The target is an N4 Gp49/Sf6 Gp66 family protein from Paracoccus, possibly one domain of it. The family takes its name from proteins of the bacteriophages N4 and Sf6.

Target sequence: MTAQTMQNTVTAPAIEANILSQEFINPPSVPHMTLCVLRLRNGFAVIGEAAPADLANFDADYGRQLARADAIRKIWPFEGYLLRETLSQSGAEG

The binder is an antibody Fv, a heavy and a light variable domain, in which H: and L: mark the chains; target residues carry no prefix. Numbering is sequential along each chain, not an antibody scheme.

Starting binder sequence: VH: EVQLQQPGPVLVKPGPSVKISCKASGFTFTFYDMHWVKQSHGKSLEWIGLVNPKSGKTYYNQQFKGKATLTVDTSSSTAYMDLNSLTSEDSAVYYCTRALLEDLGLDVWGTGTTVTVSS VL: QIVLTQSPALMAASPGEKVTITCSVSSSVYSWVIHWYQQKSETSPKPWIYGASDLASGVPVRFSGSGSGTSYSLTISSMEAEDAATYYCQQSLSLPLTFGGGTKLEIK

Every structure and outcome here is computed by a prediction model; no assay has measured any of them.

The site is mostly helical. A12, P13 and E16 lie on one helical stretch, and Y62, Q65, L66, A69, I72, R73 and W76 supply much of the rest. A strand and loop segment, E49 to D54, borders it, and D59 and D61 add negative charge. In the starting model, H:K57 forms a salt bridge with D61, H:D33 and H:Y59 hydrogen-bond to Q65 and D61, and H:L101, H:E102 and H:L104 cover the helices. On the light chain, L:Y30 reaches E49 to A51, L:W32 lies over L66 to R73, and L:S92 to L:L95 run along A53, N57, Y62 and L66. Each design below is compared with the running best, which at first is this starting binder.

## Design 1: H:D103L

This swap in CDR-H3 replaces an acidic side chain that only grazes A69 with a greasy one. Carrying H:D103L, the binder is predicted to attach to the target far less firmly, so the starting binder remains the running best. The model finds no dependable placement for L103. The old residue's slight contact doesn't explain so large a loss; the loss of its charge may matter to the loop itself.

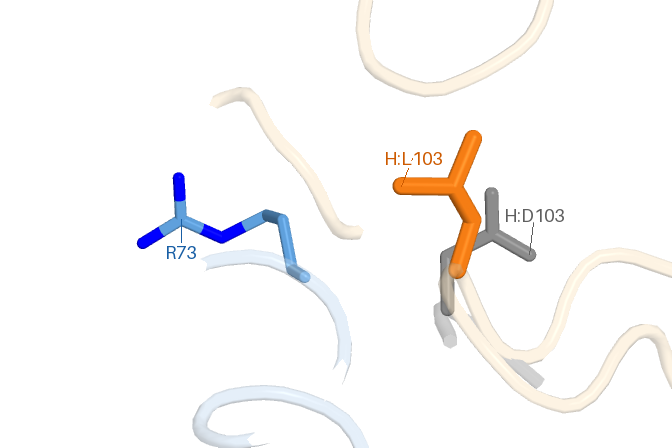
Close-up of H:D103L near the target's R73, with the old side chain gray, the new one orange and the target residue blue. Here and below, any dashes link polar atoms that lie close in one sampled model; some don't hold up in repeat predictions, and the text doesn't count them.

## Design 2: H:D103E/H:L104I

Two neighbors in CDR-H3 change together. H:D103 grazes A69, while H:L104 sits against Y62, L66 and A69. The model says H:D103E/H:L104I greatly weakens the predicted interface with the target, and the pair is dropped. Neither new side chain is placed with confidence. Both swaps are chemically mild, so the contacts leave the size of the drop unexplained, and nothing here separates the two.

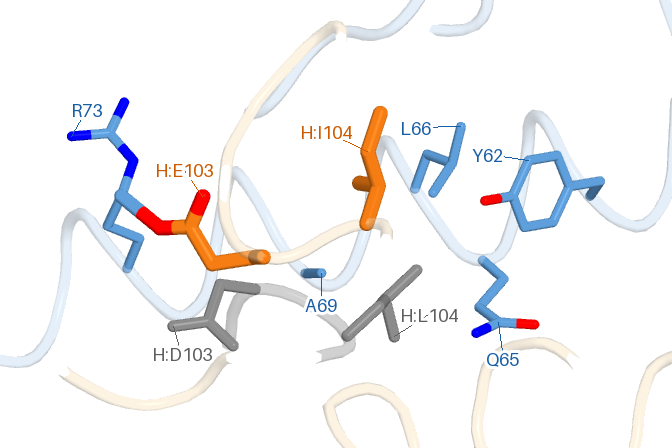
Close-up of H:D103E/H:L104I beside the target's Y62, Q65, L66, A69 and R73.

## Design 3: H:F31I/H:L101I

H:F31, in CDR-H1, has no steady contact with the target; H:L101, in CDR-H3, rests on E16. H:F31I/H:L101I on the target is a probable improvement, and the pair is carried forward as the new running best. I31 now meets A12, P13 and E16, and I101 touches A12, E16 and I72. H:Y59 gains Y62 but loses its hydrogen bond to D61, and L:W32 and L:L93 each give up a contact. Two isoleucines probably suit the nonpolar surface around A12, though the credit can't be divided between them.

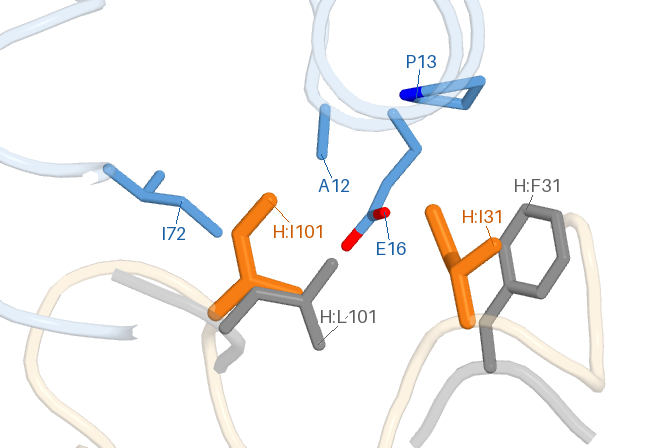
Close-up of H:F31I/H:L101I at the target's A12, P13, E16 and I72.

## Design 4: H:Y59R/H:E102G

H:Y59, in CDR-H2, lies against D61 and Y62 and hydrogen-bonds to Q65. H:E102, in CDR-H3, covers I72, R73 and W76. By prediction, the H:Y59R/H:E102G variant associates with the target far less readily than the running best, which stands. Neither new residue gets a reliable position. Glycine has no side chain with which to replace glutamate's contacts, a likely part of the loss, but the design doesn't isolate it.

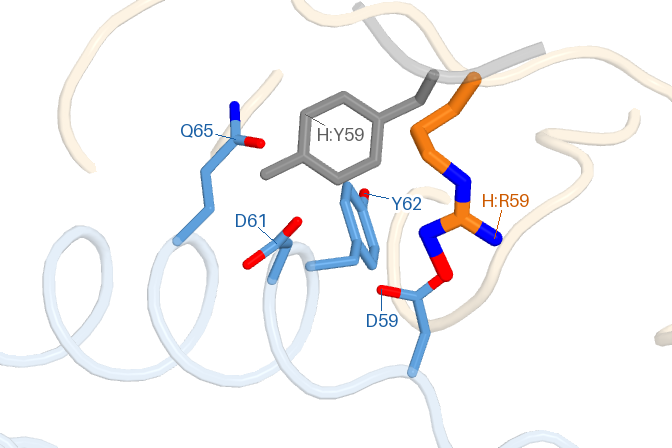
Close-up of H:Y59R near the target's D59, D61, Y62 and Q65.

## Design 5: H:L104F

This single swap returns to H:L104, which rests on Y62, L66 and A69. I'd call H:L104F a predicted winner for binding the target, and it becomes the running best. F104 keeps all three contacts and adds Q65, while H:E102 gains a hydrogen bond to W76. The larger, aromatic side chain probably covers more of this helix face.

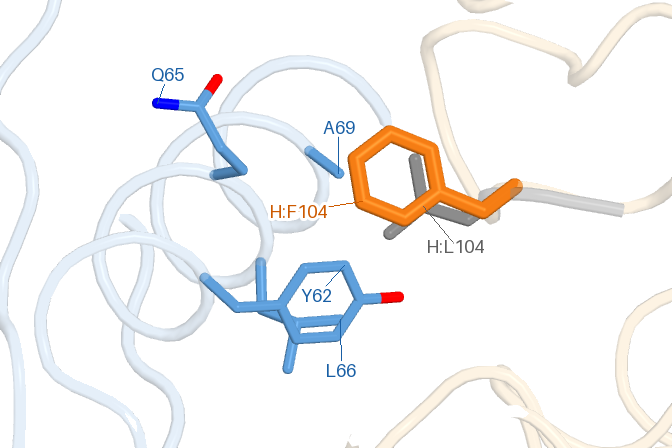
Close-up of H:L104F over the target's Y62, Q65, L66 and A69.

## Design 6: H:Y59R/L:L93H

H:Y59 now lies against D61 and Y62, and L:L93, in CDR-L3, has only passing contact with A51, Y62 and L66. Carrying H:Y59R/L:L93H, the binder is predicted to attach to the target more firmly, and both swaps are carried forward. R59 forms salt bridges with D59 and D61. H93 hydrogen-bonds to the backbone of A51 and rests on P52 and L66. Positive charge facing two aspartates is a plausible reason, but histidine's share remains unknown.

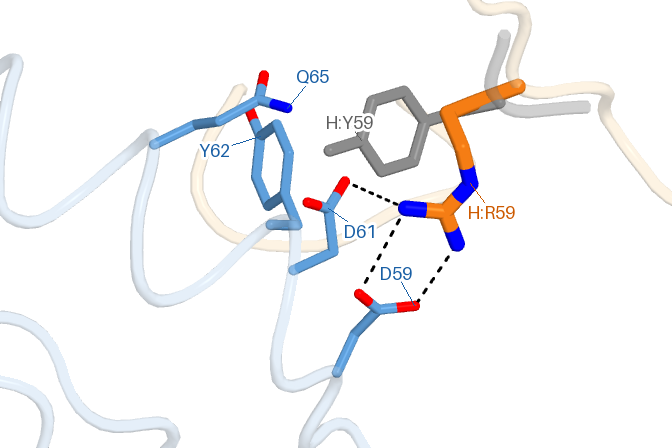
Close-up of H:Y59R near the target's D59, D61, Y62 and Q65.

## Design 7: H:E102N

H:E102 covers I72, R73 and W76 and hydrogen-bonds to W76. The model says H:E102N weakens the predicted interface with the target by a wide margin, so glutamate stays. Asparagine is not placed with confidence. It is shorter than glutamate and uncharged, and so probably a poorer partner for the positive R73.

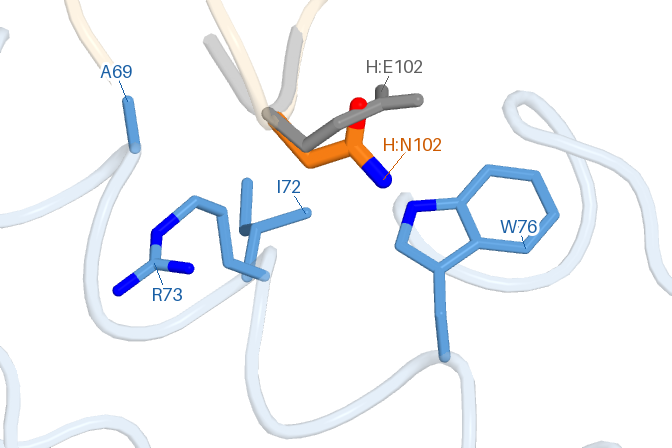
H:E102N laid onto the earlier design's pose, beside the target's A69, I72, R73 and W76.

## Design 8: H:T28Q/H:E102Q

H:T28, in CDR-H1, just reaches P13; H:E102 has the contacts described above. H:T28Q/H:E102Q on the target is a probable impairment, a clear one but not among the largest, and the running best is kept. Q28 settles against P13, yet Q102 retains only R73 and W76, without the hydrogen bond, and H:I31 loses E16. Glutamine nearly matches glutamate in size, so the missing charge is a reasonable suspect, though T28Q came with it.

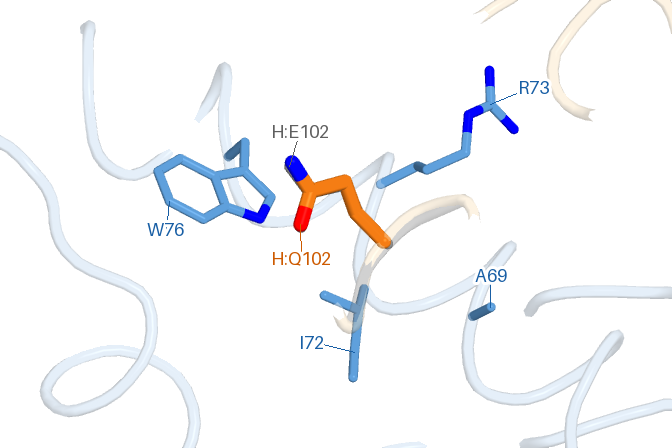
Close-up of H:E102Q near the target's A69, I72, R73 and W76.

## Design 9: H:K57R

H:K57, in CDR-H2, forms a salt bridge with D61. The H:K57R variant is predicted to associate with the target about as readily as the running best, and lysine is retained. R57 makes the same salt bridge. Either positive side chain appears to satisfy this aspartate.

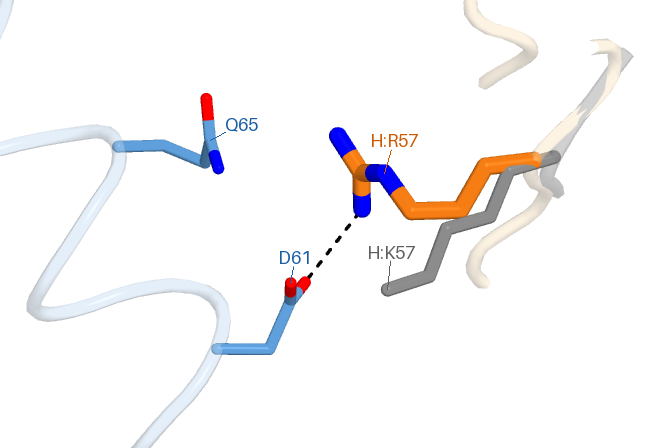
Close-up of H:K57R near the target's D61 and Q65.

## Design 10: H:I31V/H:F104W

H:I31 touches A12, P13 and E16, and H:F104 lies on Y62, Q65, L66 and A69. I'd call H:I31V/H:F104W a predicted loser for binding the target, and by a large margin; neither swap is kept. V31 loses E16, while W104 still meets all four of its old partners. Tryptophan's extra bulk may crowd the site, but the contacts alone don't account for the result, and the two swaps aren't separated.

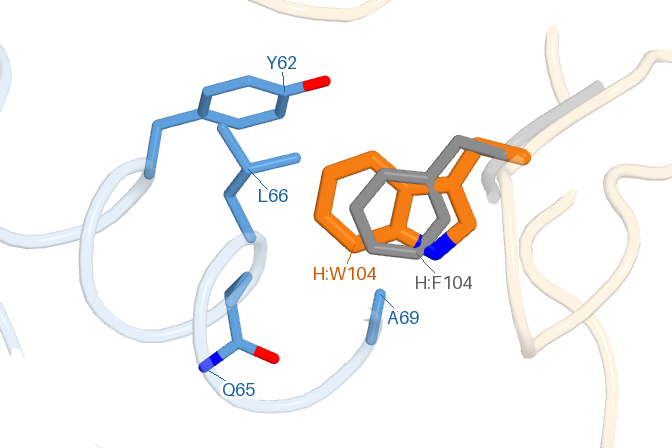
Close-up of H:F104W at the target's Y62, Q65, L66 and A69.

## Design 11: H:R59Y/H:D103Y

H:R59 bridges D59 and D61, and H:D103 still only brushes A69. Carrying H:R59Y/H:D103Y, the binder is predicted to attach to the target less firmly, and the running best is unchanged. Y59 keeps contact with D61, including a hydrogen bond, but loses D59; Y103 gains R73. Giving up a positive charge beside two aspartates probably costs something, though D103Y may contribute too.

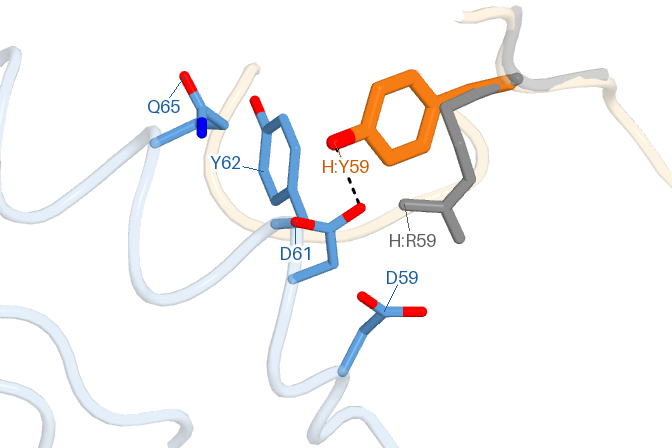
Close-up of H:R59Y near the target's D59, D61, Y62 and Q65.

## Design 12: H:F104L/L:S92A

This pair restores leucine at H:104 and trims L:S92, whose backbone hydrogen-bonds to Y62. The model says H:F104L/L:S92A leaves the predicted interface with the target about intact, and it is not carried forward. L104 keeps Y62 and A69 but not Q65 or L66, while L:Y30 picks up L66. A92 preserves the backbone hydrogen bond, as expected of a bond that doesn't use the side chain. Since the swaps came together, one could be masking the other.

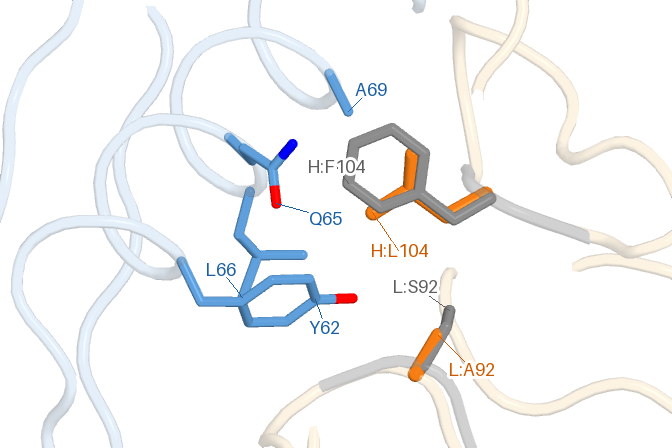
Close-up of H:F104L/L:S92A around the target's Y62, Q65, L66 and A69.

## Design 13: H:T28R

H:T28 makes slight contact with P13. H:T28R on the target is a probable wash, and threonine remains. R28 rests more fully on P13, but proline offers no charge for arginine to pair with, which may be why nothing is gained.

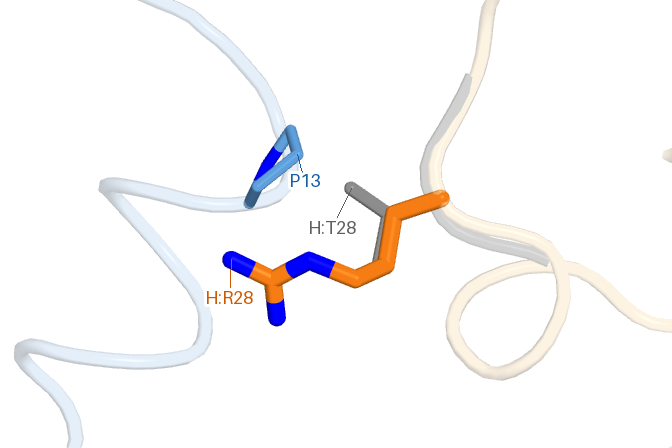
Close-up of H:T28R at the target's P13.

## Design 14: H:I101D/L:S92R

H:I101 touches A12, E16 and I72; L:S92 offers its backbone hydrogen bond to Y62. By prediction, the H:I101D/L:S92R variant associates with the target far less readily than the running best, which is kept. Neither new residue is placed reliably. Aspartate would bring negative charge toward E16 and nonpolar neighbors, a likely problem, but the arginine could be equally at fault.

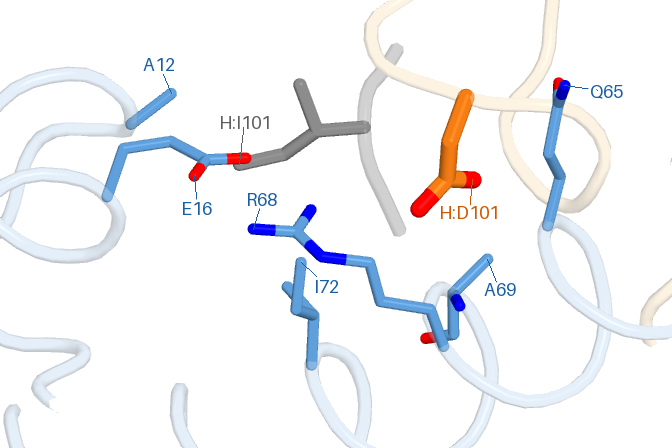
H:I101D laid onto the earlier design's pose, near the target's A12, E16 and I72.

## Design 15: L:S92Q

Here L:S92 changes alone, again starting from the backbone hydrogen bond to Y62. I'd call L:S92Q a predicted loser for binding the target, and a heavy one, so serine stays. Q92 keeps that hydrogen bond, yet on the heavy chain H:I31 loses A12 and E16, and H:Y32 loses A12. The longer side chain may not fit without disturbing the rest of the interface.

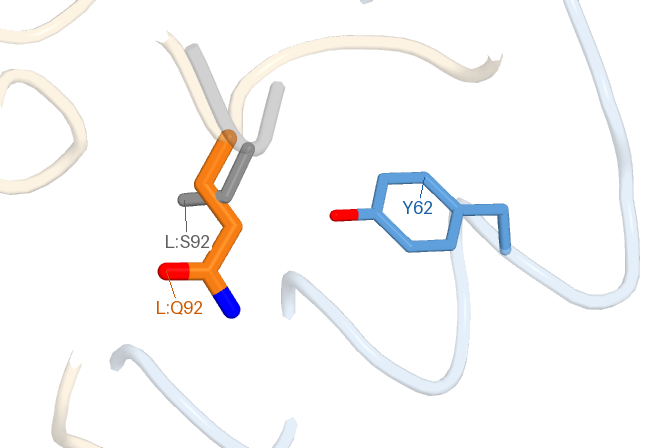
Close-up of L:S92Q near the target's Y62.

## Design 16: L:L95Y/L:L97F

L:L95 rests on Y62, and L:L97 scarcely reaches it. Carrying L:L95Y/L:L97F, the binder is predicted to attach to the target less firmly, and both leucines stay. Y95 keeps Y62 and adds a hydrogen bond to Q65, while F97 now lies on Y62. The added contacts don't explain the loss; the bulk of two aromatic rings may strain the loop.

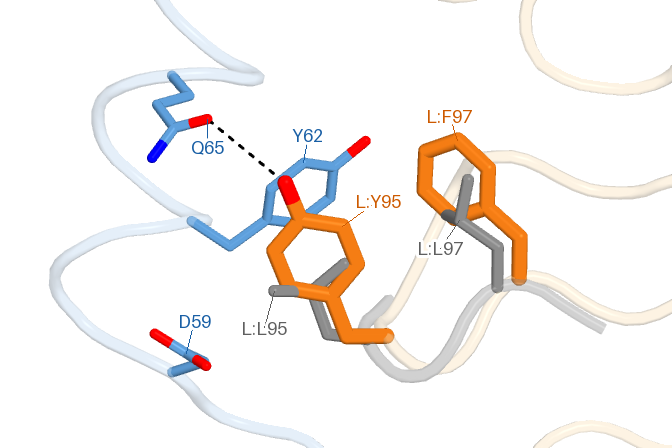
Close-up of L:L95Y/L:L97F near the target's D59, Y62 and Q65.

## The overall best

The best design is the one reached with H:Y59R/L:L93H, which also carries H:F31I, H:L101I and H:L104F. It is predicted to bind far better than the starting binder, through an interface modelled with confidence.

Best binder sequence: VH: EVQLQQPGPVLVKPGPSVKISCKASGFTFTIYDMHWVKQSHGKSLEWIGLVNPKSGKTRYNQQFKGKATLTVDTSSSTAYMDLNSLTSEDSAVYYCTRALIEDFGLDVWGTGTTVTVSS VL: QIVLTQSPALMAASPGEKVTITCSVSSSVYSWVIHWYQQKSETSPKPWIYGASDLASGVPVRFSGSGSGTSYSLTISSMEAEDAATYYCQQSHSLPLTFGGGTKLEIK

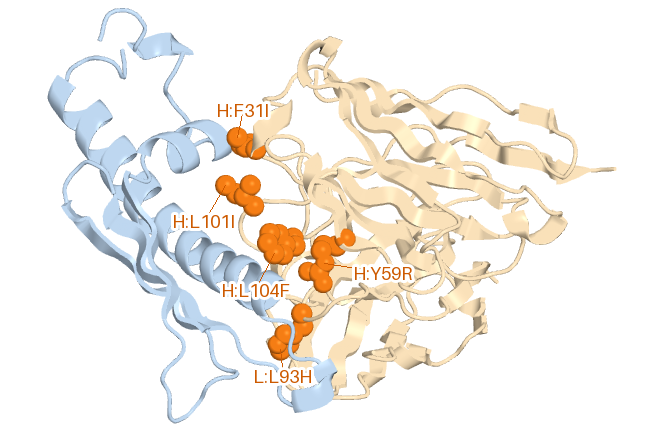
The whole complex, with the target pale blue, the binder pale orange and the side chains that differ from the start shown as orange spheres.

## What this target wants from a binder

The predictions favor positive charge in CDR-H2 facing D59 and D61: lysine or arginine at H:57, and arginine at H:59, although both tests of H:59 against the running best that kept or removed arginine came with other swaps. Around A12, P13, E16 and I72 they favor isoleucine at H:31 and H:101, introduced as a pair; aspartate at H:101 is a doubtful choice.

H:E102 is best left as glutamate, beside R73 and W76. Glycine, asparagine and glutamine all fare worse there, and only asparagine was tried alone. At H:104, phenylalanine improves on leucine when tested alone, but leucine with L:S92A comes out about even, so the advantage may be modest. Isoleucine and tryptophan look poor there, each in company. H:D103 is also best left alone, even though its contacts don't say why.

On the light chain, L:92 favors a small residue whose backbone can reach Y62; glutamine is a heavy predicted loss, and arginine is suspect. Histidine at L:93 has useful contacts but no isolated proof, and the leucines at L:95 and L:97 are better not both made aromatic. More contact is not always better: several swaps add or keep contacts and still lose ground.